# Editing a minibinder against a Flavobacteriales transcriptional regulator

The target, a Flavobacteriales transcriptional regulator or one domain of it: MALVEKLGVHLENREQLAPVAARILSYIILTGKKGSTFEDLVTILCASKSTISTHLNHLQDLNKIQYFTKVGDRKKVFYHKKRYHNSAYG

The starting 70-residue minibinder: QNSSSSVIEIIKELTEKKINKLFENLQELAENGGSDEEIDKLIDLLQEVRDKADDIIEAAEEKEKKKKKQ

A model of the two together, with the target as the first chain:
């Protein structure tokens, strides 16, 4: 949690994000390729489901995160989109 | 003490220490006017360290599960 907070403060300032949105992004970055589910974020950040949902939508709109679903599992798993990877060009 | 769980805890501890050091470097770079590109490379390293550690831990945990099944 301490590292999530520290990176969150940095992202809040650099990306001009609300504090909760920055912590969500920070946690997702720190999970790496495993990603994070909606339930993980609600539990870890101790925030309401509506708050988490709102900020997840915002981060997606800014192209900072995306999600995938596992085969046989309908839960979304959110992961960090790196700014320098535009693999769609090819 | 020398079980797979003990190795897993050592790997977790070493991983957290490495990530903290990389984050300290990130903070210094940001405070000293480092570029967004330099900072993003450190974030990539943080994620790579996490990903490699998680792969090792998952493999170790799978070995423990298989031993318990038999």
């Amino acid at each position: 949690m301490a590292l999530v907070e520290k990176l969150g403060v940095h992202l809040e300032n650099r990306e001009q994000l609300a504090p909760v949105a920055a912590r969500i992004l920070s946690y997702i970055i720190l999970t790496g390729k495993k990603g994070s589910t909606f339930e993980d974020l609600v539990t870890i950040l101790c925030a309401s489901k509506s708050t988490i949902s709102t900020h997840l939508n915002h981060l997606q709109d800014l192209n900072k995160i995306q999600y995938f679903t596992k085969v046989g599992d309908r839960k979304k798993v959110f992961y960090h989109k790196k700014r320098y990877h535009n693999s769609a060009y090819g | 003490q020398n079980s797979s769980s003990s190795v897993i805890e050592i790997i977790k501890e070493l991983t957290e220490k490495k990530i903290n050091k990389l984050f300290e470097n990130l903070q210094e770079l940001a405070e000293n006017g480092g570029s967004d590109e330099e900072i993003d490379k450190l974030i990539d390293l943080l994620q790579e360290v996490r990903d490699k550690a998680d792969d090792i831990i998952e493999a170790a945990e799978e070995k423990e599960k298989k031993k318990k099944k038999q």

The site combined a hydrophobic patch at target Leu3 and Leu7, exposed backbone from Ile29 to Lys33, and basic residues including Arg14. The binder's first helix set Phe23 against the patch. Its second helix hydrogen-bonded to the backbone through Gln47, Arg50 and Asp51, and formed salt bridges through Asp40 and Asp55.

All structures and binding changes here were computed, not measured in the lab.

## Step 1: Glu16Arg + Gln47Met + Arg50Ala

The predicted effect on binding was a large reduction relative to the parent sequence, meaning the best design so far. Binder Gln47 had hydrogen-bonded to target His80 and the Ile29 backbone, and Arg50 to the Leu30 backbone, while Glu16 had no steady partner. The variant could not be placed reliably, leaving its contacts unknown.

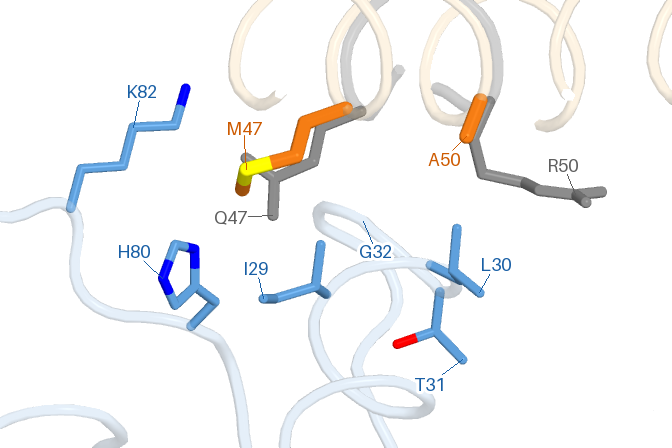
Gln47Met + Arg50Ala overlaid on the earlier pose, with old side chains gray, new ones orange, and target residues including Ile29, Leu30 and His80 blue. Here and below, any dashes link polar atoms that lie close in one sampled model; the text follows the consensus of the predictions, so the two can differ.

## Step 2: Gln47Met + Arg50Ala

This pair was evaluated for binding, and the prediction was strongly unfavorable. Placement was uncertain even with binder Glu16 intact. Neither new side chain could reproduce the old hydrogen bonds, which this parent sequence may have needed.

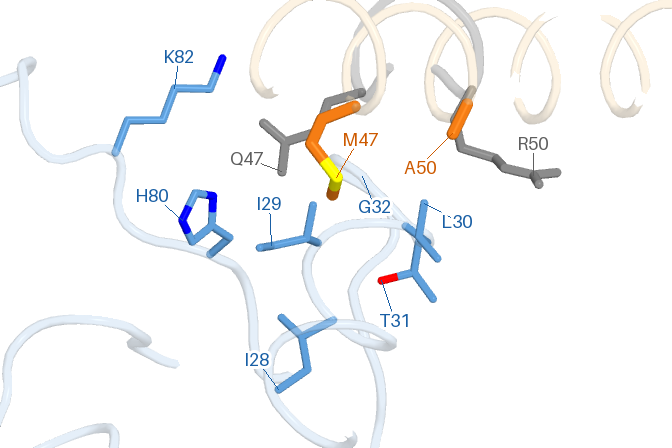
Gln47Met + Arg50Ala overlaid on the earlier pose, near target Ile29, Leu30, Thr31 and His80.

## Step 3: Gln47Met + Asp54Thr + Lys65Ala

Computed against the parent sequence, the outcome was strongly negative for binding. Binder Asp54 had rested against target Lys34, and Lys65 had no stable contact. Keeping Arg50 did not secure a dependable pose, and no single edit could be blamed.

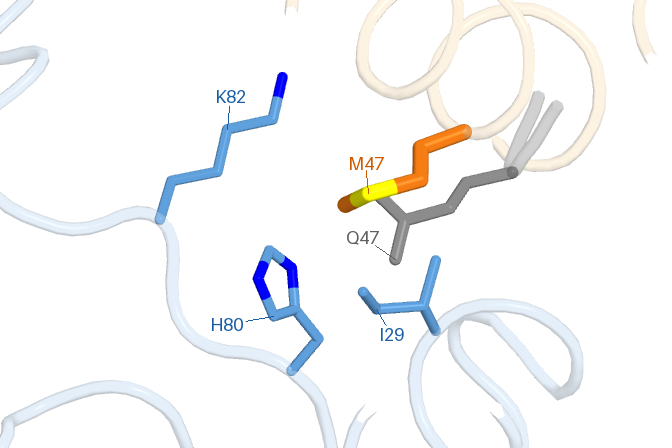
Gln47Met beside target Ile29, His80 and Lys82.

## Step 4: Asp36Gln

The modelled effect of Asp36Gln on binding was neutral. This second-helix residue traded contact with target Arg14 for a hydrogen bond to Glu15 and contact with Arg83. Binder Asp54 gained a salt bridge to target Lys34, but binder Asp40 came near the like-charged target Glu15. Gains and costs may have cancelled, and the edit was dropped.

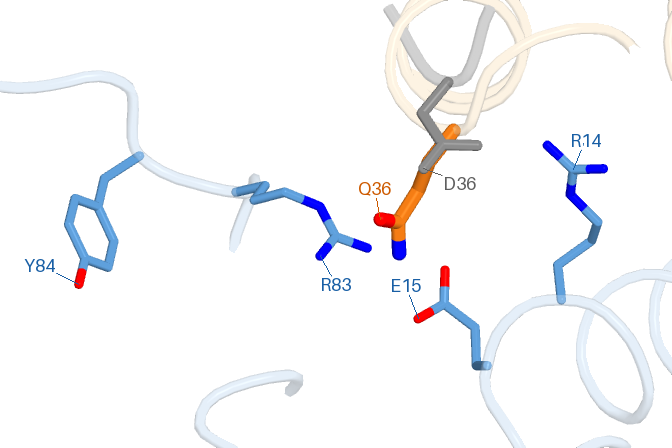
Asp36Gln among target Arg14, Glu15, Arg83 and Tyr84.

## Step 5: Glu16Ser + Asp51Ala + Glu58Asp

The computed call on these edits was strongly unfavorable. Binder Asp51 had hydrogen-bonded to the target Lys33 backbone, whereas Glu58 only grazed target Lys34 and Glu16 had no regular partner. Losing that bond was a plausible cause, though it was not isolated and the new pose was unreliable.

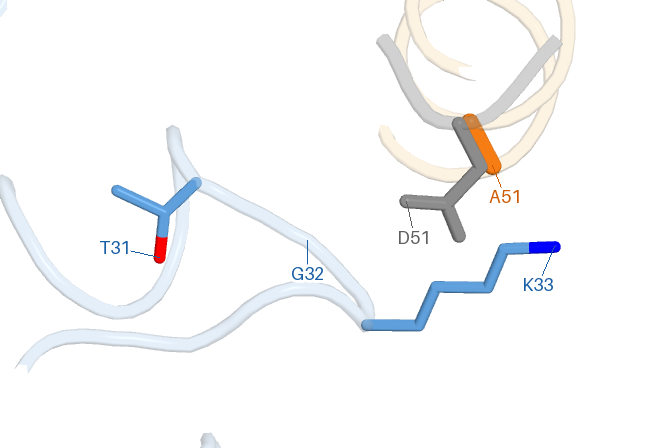
Asp51Ala overlaid on the earlier pose, beside target Thr31, Gly32 and Lys33.

## Step 6: Gln47Met + Asp54Thr

Against the parent sequence, the predicted outcome was negative for binding. The pair replaced the binder's partners for target Ile29, His80 and Lys34, again leaving no trustworthy pose. Contacts did not explain why the loss was smaller than in step 3.

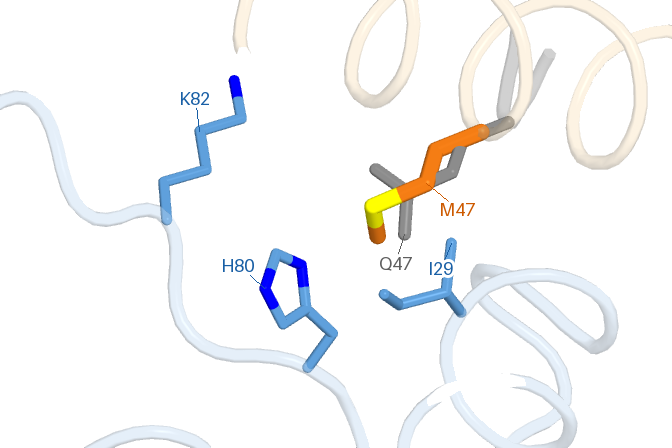
Gln47Met with target Ile29, His80 and Lys82.

## Step 7: Ile19Gln + Asn20Met + Phe23Leu

The predicted effect of these first-helix edits on binding was a large improvement. Binder Ile19 and Asn20 had only brushed target Leu3. Now Gln19 lay against it, and Met20 reached across target Ala2, Leu3 and Lys6. Binder Leu23 kept phenylalanine's contacts with target Leu3 and Leu7, though not Lys6.

Fuller coverage of the hydrophobic patch probably helped, since methionine's flexible, nonpolar chain suits such a surface. The edits were not separated, and all entered the parent sequence.

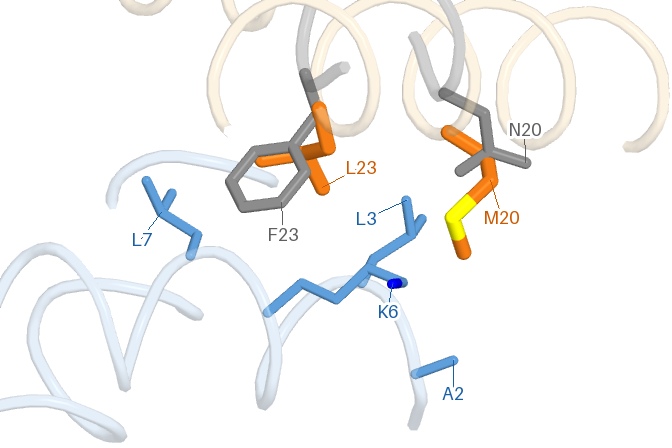
Asn20Met + Phe23Leu with target Ala2, Leu3, Lys6 and Leu7.

## Step 8: Glu16Arg + Gln47Met

This pair was evaluated for binding, and the prediction was favorable. Binder Arg16 touched target Leu3 more lightly than Glu16 had. Met47 gave up the hydrogen bond to the target Ile29 backbone but nestled against Ile29, Gly32 and His80.

Every earlier variant carrying Gln47Met had lost ground. In this parent sequence, however, Gln47 already lacked its bond to target His80, and the remodelled first helix may have made the swap affordable. Both edits were carried forward, their shares unresolved.

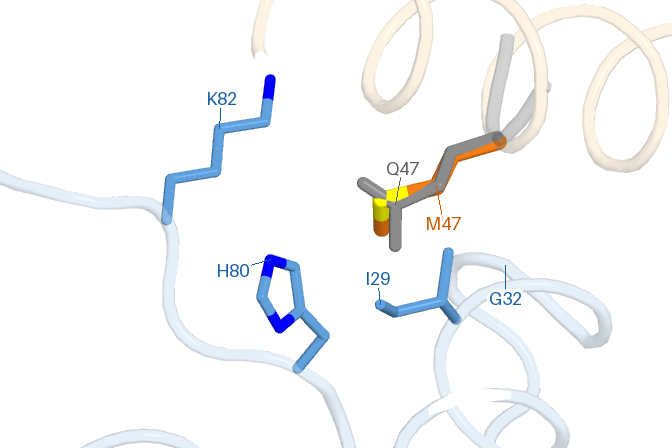
Gln47Met among target Ile29, Gly32, His80 and Lys82.

## Step 9: Gln19Met + Leu46Met + Arg50Gln

Computed against the parent sequence, these edits were negative for binding. Binder Met19 still met target Leu3, but position 46 exchanged contact with target Leu7 for a glancing touch on Leu30. Gln50 stayed against target Thr31 and lost the Leu30 backbone bond, one possible cause. Elsewhere, binder Met20 and Gln27 lost their respective links to target Ala2 and Lys6, while Ile39 gained one to target Arg14.

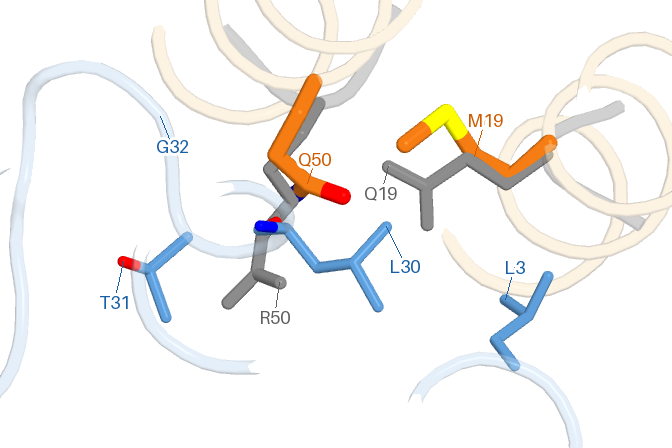
Gln19Met + Arg50Gln with target Leu3, Leu30, Thr31 and Gly32.

## Step 10: Glu58Asp

The expected effect of Glu58Asp on binding was neutral. Either acid formed a salt bridge from the second helix to target Lys34, so length seemed unimportant. The parent sequence stayed unchanged.

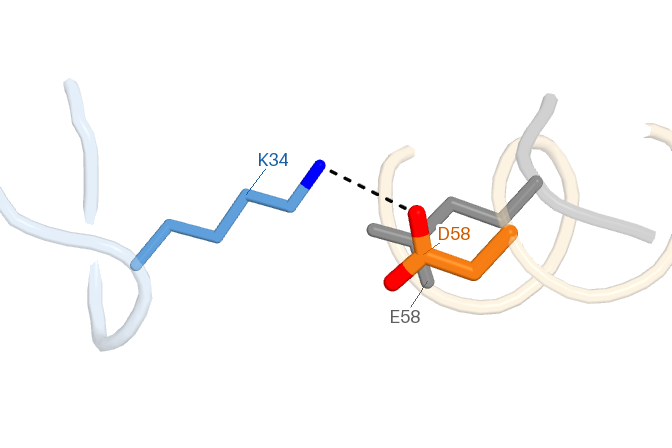
Glu58Asp beside target Lys34.

## Step 11: Met20Phe

Met20Phe was assessed for binding, and the computed call was unfavorable. Methionine had spanned target Ala2, Leu3 and Lys6, while phenylalanine held only Leu3. The rigid ring apparently followed this surface less well, suggesting that shape mattered alongside hydrophobicity.

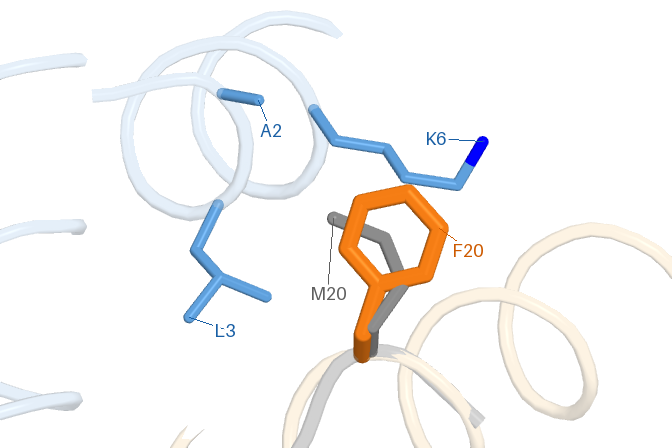
Met20Phe with target Ala2, Leu3 and Lys6.

## Step 12: Leu46Val

Modelled against the parent sequence, Leu46Val was positive for binding, and it was kept. Leucine had contacted target Leu7, whereas valine merely skimmed Leu30, so local contacts did not explain the gain. Binder Glu24 newly met target Lys6, hinting that a smaller residue on the second helix let the first settle differently.

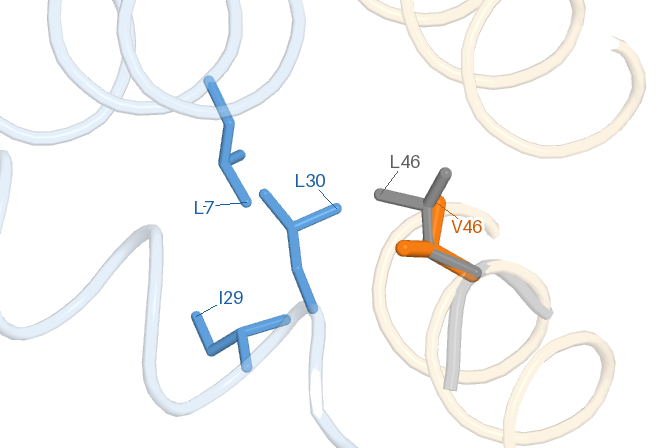
Leu46Val near target Leu7, Ile29 and Leu30.

## Step 13: Lys63Ala

The predicted effect of Lys63Ala on binding was neutral. Neither residue engaged the target steadily from this spot late in the second helix. A salt bridge appeared between binder Asp44 and target Lys82 without evident benefit, and the edit was not kept.

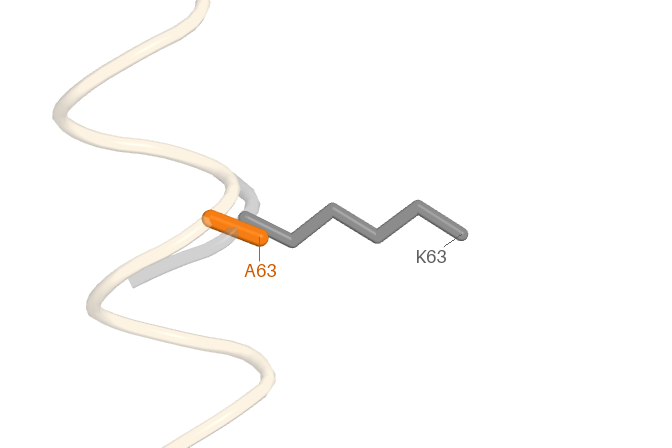
Lys63Ala, with no target residue near enough to draw.

## Step 14: Arg50Ala

Evaluated alone, Arg50Ala drew an unfavorable binding prediction. Alanine still touched target Thr31 but could not hydrogen-bond to the Leu30 backbone, and binder Met47 lost contact with target Lys82. New contacts from binder Gln19 to target Leu30 and binder Ile39 to target Arg14 did not compensate. Arginine's long reach and hydrogen-bond donors likely suited this position.

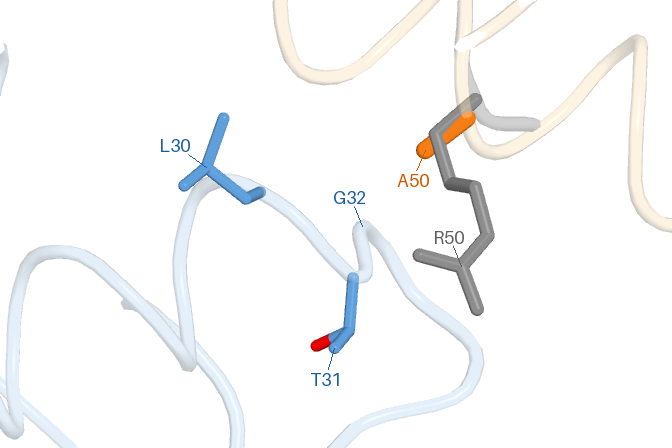
Arg50Ala beside target Leu30, Thr31 and Gly32.

## Step 15: Leu14Glu + Arg50Ala + Lys65Ala

The computed outcome for this combination was negative for binding. Binder positions 14 and 65 had no lasting target contacts before or after. The bond to the target Leu30 backbone vanished again, probably driving the loss despite added contacts such as binder Asp54 with target Lys34.

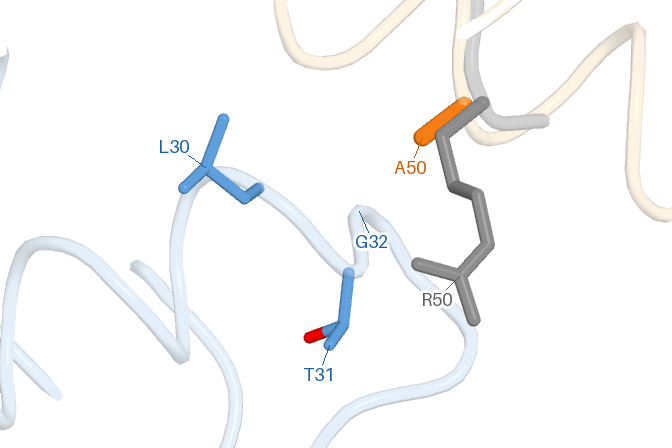
Arg50Ala with target Leu30, Thr31 and Gly32.

## Step 16: Arg50Ala + Glu58Asp

The predicted effect of this pair on binding was a reduction. Binder position 58 now had no steady partner as either acid. Ala50 again lacked the backbone bond, the likeliest explanation, and binder Glu24 and Met47 lost touch with target Lys6 and Lys82, respectively.

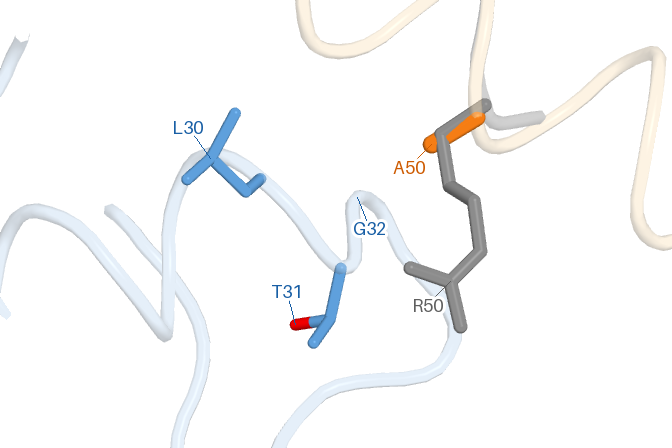
Arg50Ala near target Leu30, Thr31 and Gly32.

## The resulting design

The best design came from step 12 and carried Glu16Arg + Ile19Gln + Asn20Met + Phe23Leu + Leu46Val + Gln47Met. It was predicted to bind far better than the start, with a confidently modelled interface.

Its sequence: QNSSSSVIEIIKELTRKKQMKLLENLQELAENGGSDEEIDKLIDLVMEVRDKADDIIEAAEEKEKKKKKQ

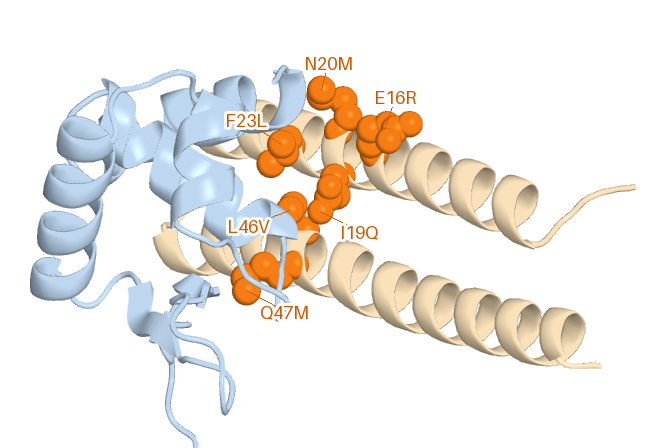
The whole final complex, with the target pale blue, the binder pale orange and the changed side chains as orange spheres.

## What this target wants

On the binder's first helix, the predictions favored Gln19, Met20 and Leu23 together over the patch around target Leu3, with flexible methionine preferred to phenylalanine at 20.

On the second helix, they favored a compact valine at 46 and an arginine at 50 that reached the target Leu30 backbone. Methionine at 47 fitted against target Ile29 and His80, but only alongside the first-helix edits. Acidic side chains completed the modelled interface, with binder Asp36 and Asp40 pairing with target Arg14, and Asp51 bonding to the target Lys33 backbone, although glutamine was tolerated at 36.

The predictions argued against giving up Arg50 or placing phenylalanine at 20, and more tentatively against removing Asp51. The single edits at binder positions 58 and 63 offered no predicted gain.